Engineer: The target is Immunity protein 21 of a polymorphic toxin system.

Target sequence: MARLLAALDEHVTVEWGKFGLIDDDRVEPGEPGWSALGSPETMLTGKNGAIFRSGGAMHLAAVRLESWDGPAELPEGQWDVVWEDEVPLTSGVLRLATVTTWAPEGTLRLSGPGVYAMRVHCRGREAAAEVGSMPYTEEAVEHWVMQFWPR

Starting minibinder: SEEDQMTLEEIVEIAAILRETMRKVFEEIEEQRAGLEPKNGLLISPEKLKRINRLHKEVLRRSDLAGQPGSPVTKKHADEALAEFLKAVEE

Structure prediction before any mutation:
């Protein structure tokens, strides 16, 4: 049975409907880069990173990152959307990214460099869509859980 | 009209300007907290930071709306917000 090794809980500013995840080795936006701002996809992955589409254009989202030693247990609750993909990470130290604002400083150390399975869960997308492009609320209405384990 | 609507390329350009400017603002704030001399010649008081943050959000809001077809918010409105933001950072 797989075990949860570590977790990070953060709040991230969504801008133009996007926020990201990067490996600590990533120096600059690459593929996927912020040029995908108009893309309809919910999630795009690349080496050392991923970009996510929120249900809302500009607001504060709650994000939990989890490091697992094997295929993770499903998080509690109901989730609007679930994705699974792979992400190659050269350091295995993750942090969140924003398009223009100060990113949260917290990091999550995974099990070292490697290719990781990533399972992403999101809820509250309809509530976030109702926020639209208005100034973001003080309380997050959209919640994400992202689980990582080595392949 | 199409001249009034912000293109994706223009939104990406605004994002780059905002990102670089905010990087400098936060760098100055960290230097101020550490008692170091400012590297970028910026002095950021708490009141100035509140204004910068408010104007920053307005650029985001207007550029998003200006990219939407039929929006009453135009590229000119977004550019004016950007100009006001940049002016506030330099004051």
């Amino acid at each position: 049975m797989a075990r949860l090794l570590a977790a990070l809980d953060e709040h991230v500013t969504v801008e133009w409907g996007k926020f990201g995840l990067i490996d600590d080795d990533r120096v600059e936006p690459g593929e996927p880069g912020w040029s995908a701002l108009g893309s309809p996809e919910t999630m795009l992955t690349g080496k050392n990173g991923a970009i996510f589409r929120s249900g809302g254009a500009m607001h504060l989202a709650a994000v939990r990152l989890e490091s697992w030693d094997g295929p993770a247990e499903l998080p509690e609750g109901q989730w609007d959307v679930v994705w699974e993909d792979e992400v190659p990470l050269t350091s295995g130290v993750l942090r969140l990214a924003t398009v223009t604002t100060w990113a949260p400083e917290g990091t999550l150390r995974l099990s070292g460099p490697g290719v990781y399975a990533m399972r992403v869960h999101c809820r509250g997308r309809e509530a976030a869509a109702e926020v639209g492009s208005m100034p973001y609320t003080e309380e997050a209405v959209e919640h994400w859980v992202m689980q990582f384990w080595p392949r | 009209s199409e001249e009034d609507q912000m293109t994706l390329e223009e939104i990406v350009e605004i994002a780059a300007i905002l990102r670089e400017t905010m990087r400098k603002v936060f760098e100055e704030i960290e230097e101020q907290r550490a008692g170091l001399e400012p590297k970028n010649g910026l002095l950021i008081s708490p009141e100035k930071l509140k204004r910068i943050n408010r104007l920053h959000k307005e650029v985001l809001r207007r550029s998003d709306l200006a990219g939407q077809p039929g929006s009453p918010v135009t590229k000119k409105h977004a550019d004016e917000a950007l100009a006001e933001f940049l002016k506030a950072v330099e004051e």

Analyst: All the structures and binding effects discussed here are predicted by computation rather than measured.

Engineer: The first mutant is R19->H, in the binder's first helix. R19 hydrogen-bonds to the backbone of target T98 and V99 and rests against V99 and T100. How does histidine do?

Analyst: It is predicted to bind far worse than the starting design, which remains the current lead. No reliable bound arrangement emerges. Histidine is probably too short to reach the backbone groups that arginine engages.

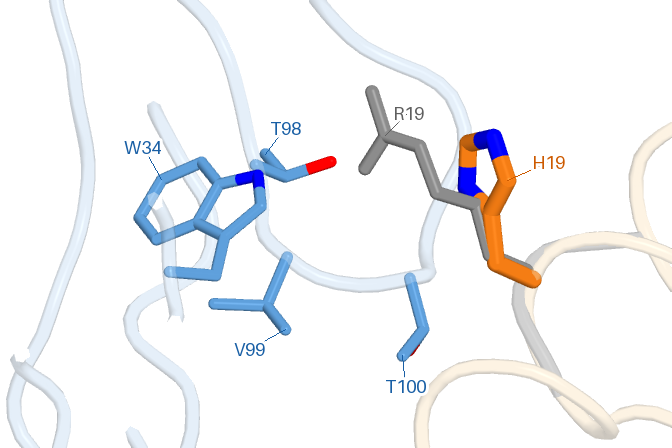
R19->H overlaid on the earlier pose, with the old side chain gray, the new one orange, and target W34, T98, V99 and T100 blue. In every panel, a dashed line is a polar contact in that particular model; some don't hold up in repeat predictions, and the text doesn't count them.

Engineer: On the same helix, A15 sits against target W16. What happens with A15->G?

Analyst: Predicted binding is much worse, and the binder's placement becomes uncertain. Glycine removes the methyl group that meets the tryptophan and tends to loosen a helix, so either effect could contribute.

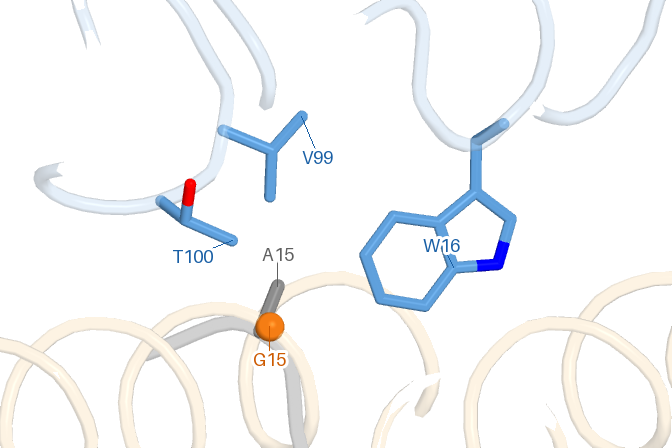
A15->G beside target W16, V99 and T100.

Engineer: What about R19->E, putting an acid where arginine bonds to the backbone of target T98 and V99?

Analyst: This mutant is predicted to bind worse, with no trustworthy pose to inspect. A charged glutamate cannot donate hydrogen bonds to backbone carbonyls, which likely makes it a poor substitute.

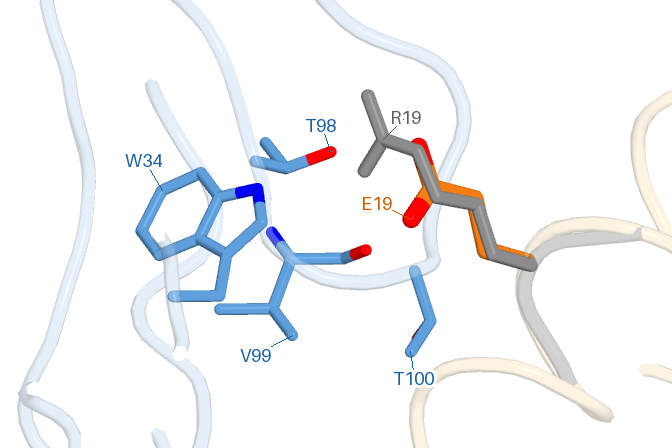
R19->E overlaid on the earlier pose, with target W34, T98, V99 and T100.

Engineer: M22, also in the first helix, only grazes target T100. Does M22->N matter?

Analyst: Yes, it is predicted to bind far worse. The complex is too uncertain to read, and such a light contact doesn't explain the loss. Asparagine is more polar and less suited to helices, so it may unsettle the binder itself.

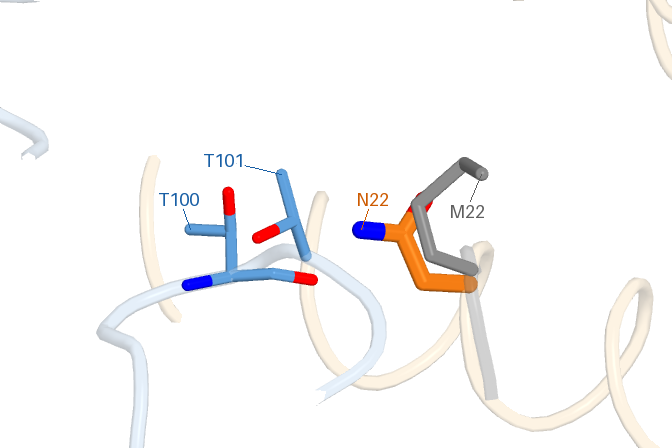
M22->N overlaid on the earlier pose, near target T100 and T101.

Engineer: And R19->V, giving a small hydrophobic side chain to the position that meets target T98, V99 and T100?

Analyst: Binding is expected to be far worse, and the mutant can't be placed with confidence. Valine has neither arginine's reach nor its side-chain hydrogen-bond donors, and this target loop seems to need both.

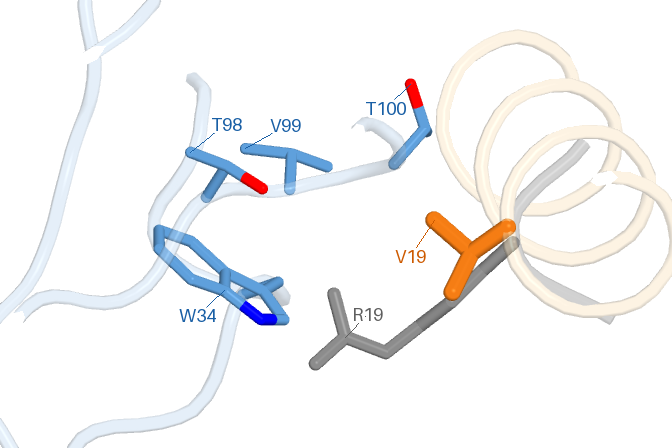
R19->V overlaid on the earlier pose, with target W34, T98, V99 and T100.

Engineer: In the binder's second helix, H56 hydrogen-bonds to target T100 and lies against T100 and T101. What does H56->R do?

Analyst: It is predicted to bind far better and becomes the current lead. R56 keeps the hydrogen bond to T100 and adds a salt bridge to E15 on a target strand. Elsewhere, binder M22, F26 and K57 settle against target T100, T101 and M58, respectively. The likely advantage is that one long, positive side chain can engage both the loop and the acid.

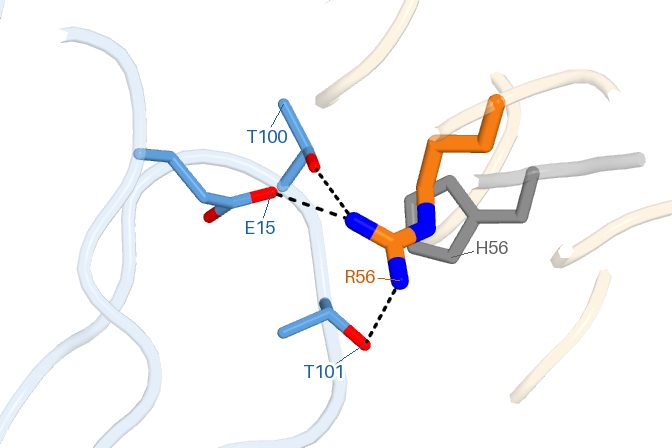
H56->R with target E15, T100 and T101.

Engineer: With R56 carried forward, R19 touches target W34, V99 and T100 and still bonds to the T98 and V99 backbone. How does R19->N fare?

Analyst: The prediction is for much worse binding than the current lead. The binder shifts, leaving N19 just brushing target M58 and T101. Asparagine can donate hydrogen bonds, but it apparently lacks the length to make these ones.

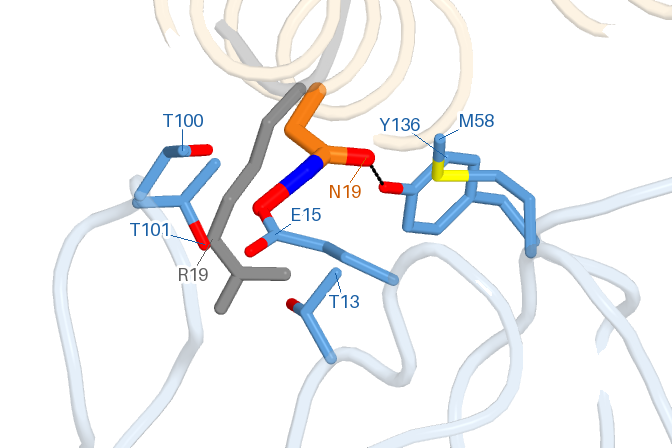
R19->N with the old binder overlaid on the new pose, near target E15, M58, T100 and T101.

Engineer: R56 pairs with target E15 and hydrogen-bonds to T100. What comes of R56->Y?

Analyst: Tyrosine is predicted to bind far worse and yields no dependable pose. It cannot form the salt bridge, which fits the idea that arginine's charge and flexible reach suit this site better than either ring.

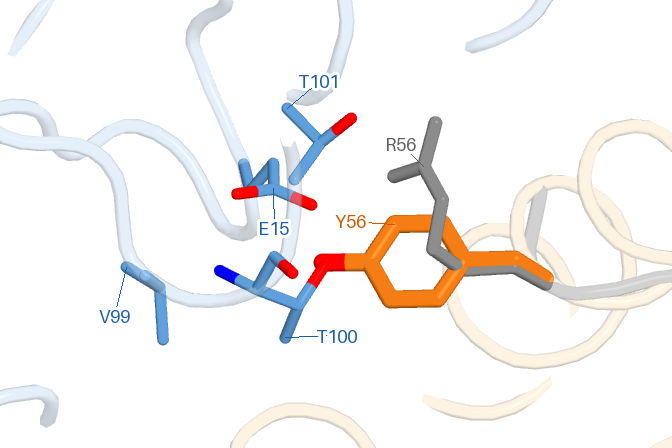
R56->Y overlaid on the earlier pose, with target E15, V99, T100 and T101.

Engineer: How about A15->L, enlarging the binder residue that lies against target W16?

Analyst: Modelled binding is far worse. L15 reaches target W16 and L37, and binder L8 also meets W16. However, R19 loses its bond to the target V99 backbone, K57 leaves target M58, and L60 leaves W16. Leucine probably wedges the surfaces apart. Given the glycine result, alanine looks like the size that fits.

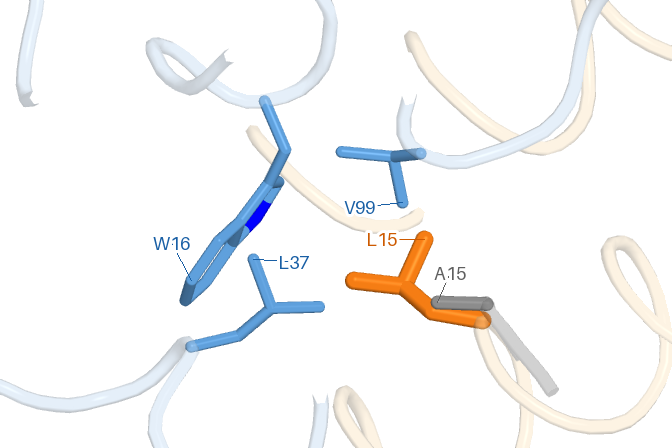
A15->L with target W16, L37 and V99.

Engineer: V12 in the first helix makes only glancing contact with target S35 and L37. What is the result of V12->H?

Analyst: It is predicted to bind worse. H12 sits more firmly against both residues and hydrogen-bonds to the target G38 backbone, while binder I14 gains contact with target W16. Those additions don't explain the decline, though partly burying a polar ring may carry a cost.

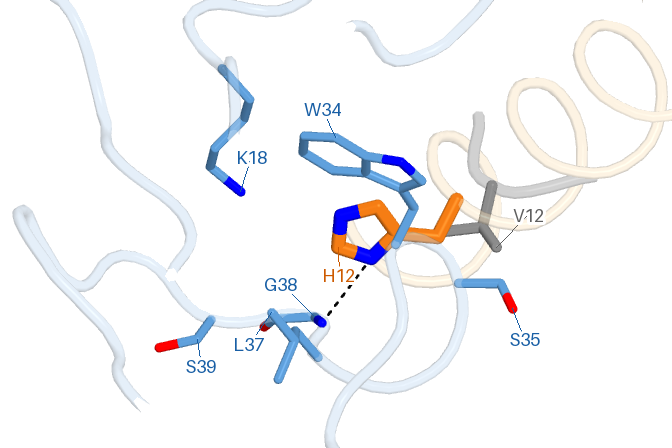
V12->H with target W34, S35, L37 and G38.

Engineer: Farther along that helix, F26 leans on target T101 and W102. What about F26->I?

Analyst: Predicted binding is about the same, so the current lead keeps phenylalanine. I26 retains only the W102 contact, but binder I29 and L49 also close around that tryptophan, perhaps compensating. An aromatic ring seems unnecessary here.

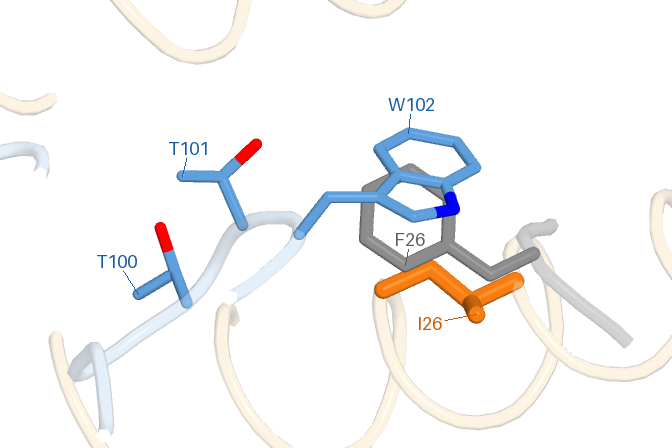
F26->I with target T100, T101 and W102.

Engineer: And F26->K, replacing that ring against target T101 and W102 with a charged chain?

Analyst: This one is predicted to bind better, and it takes over as the current lead. K26 lies against W102, binder M22 and I29 gain contact with it too, and the M22 backbone hydrogen-bonds to it. Lysine's slender chain may let the tryptophan nestle closer than phenylalanine or branched isoleucine does, while its charged tip can stay in water.

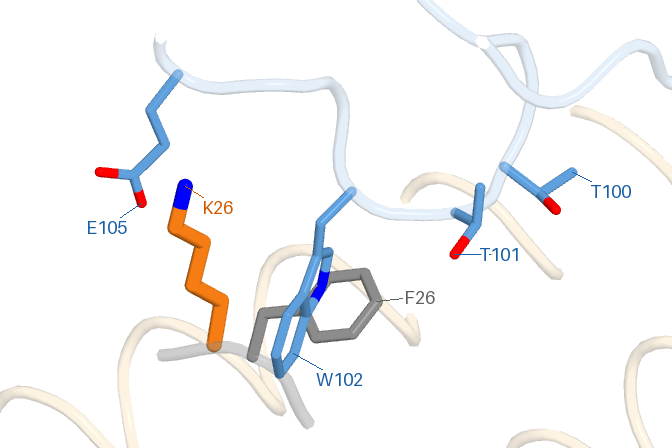
F26->K with target T100, T101, W102 and E105.

Engineer: With K26 and R56 in place, I29 in the first helix touches target W102. How does I29->R turn out?

Analyst: Far worse binding is predicted. The binder adopts a different pose, in which R29 has no consistent partner on the target. The tryptophan probably prefers a compact hydrophobic neighbor at this position.

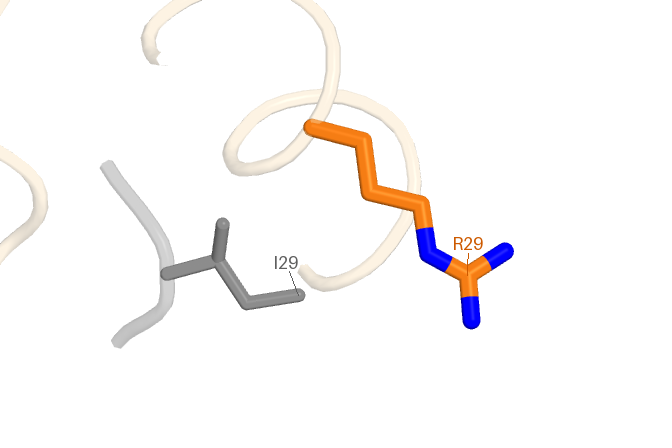
I29->R with the old binder overlaid on the new pose and no target residue near enough to draw.

Engineer: L60 in the second helix rests on target E15, W16 and M58. What does L60->V change?

Analyst: Expected binding hardly moves, and the current lead stands. Valine touches the same residues, and R56 gains packing against target T100. Meanwhile, R19 loses its bond to target T98, and M22 loses its T100 contact and its backbone bond to W102. The smaller hydrophobic side chain seems adequate, though the contacts don't reveal why those losses cost so little.

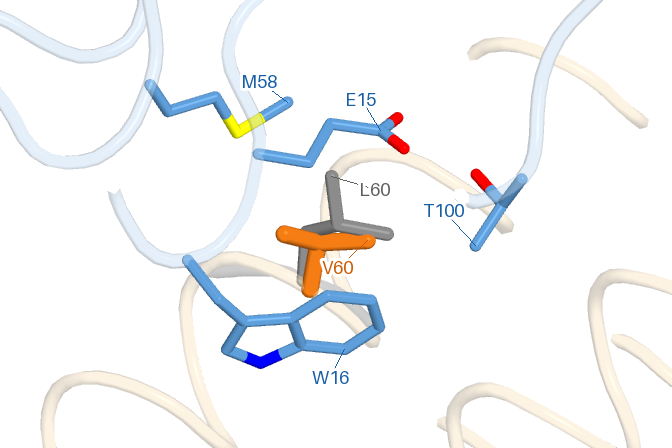
L60->V with target E15, W16, M58 and T100.

Engineer: Nearby, binder K57 now scarcely reaches target M58. What about K57->L?

Analyst: It is predicted to bind about as well, so the mutation isn't kept. L57 settles onto M58, and binder R19 gains a salt bridge with target E28, without a clear net benefit. Position 57 is probably peripheral.

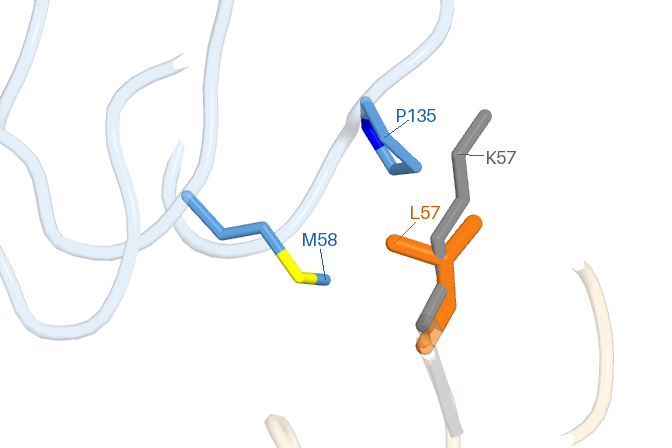
K57->L with target M58 and P135.

Engineer: Which design is best overall?

Analyst: The one carrying H56->R and F26->K. It is predicted to bind far better than the start, with a confidently modelled interface.

Its sequence: SEEDQMTLEEIVEIAAILRETMRKVKEEIEEQRAGLEPKNGLLISPEKLKRINRLRKEVLRRSDLAGQPGSPVTKKHADEALAEFLKAVEE

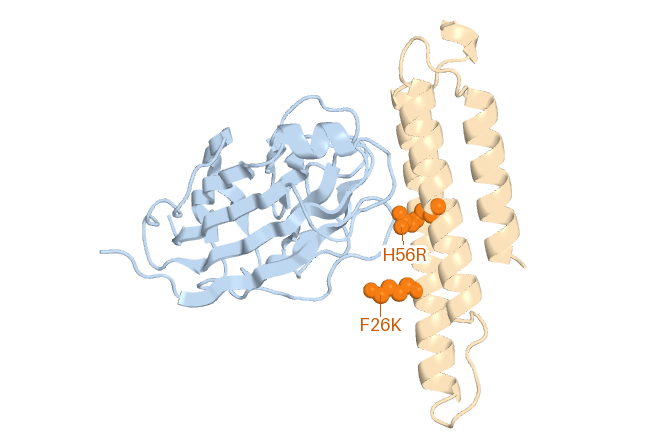
The whole final complex, with the target pale blue, the binder pale orange, and the changed side chains K26 and R56 as orange spheres.

Engineer: So what does this target want from a binder?

Analyst: The predictions favor two arginines on the binder: R19 to reach the backbone of target T98 and V99, and R56 to link target E15 and T100. They also favor snug packing around two target tryptophans. W16 is met by binder I11, a small A15 and leucine or valine at 60, with a hydrogen bond from S63. W102 is surrounded by binder M22, V25, I29 and L49, along with position 26, where lysine is preferred to phenylalanine or isoleucine. Position 57 accepts lysine or leucine.

The predictions argue against replacing either arginine, shrinking or enlarging A15, or introducing asparagine at 22, arginine at 29 or histidine at 12. Extra contacts alone are no guarantee of better predicted binding.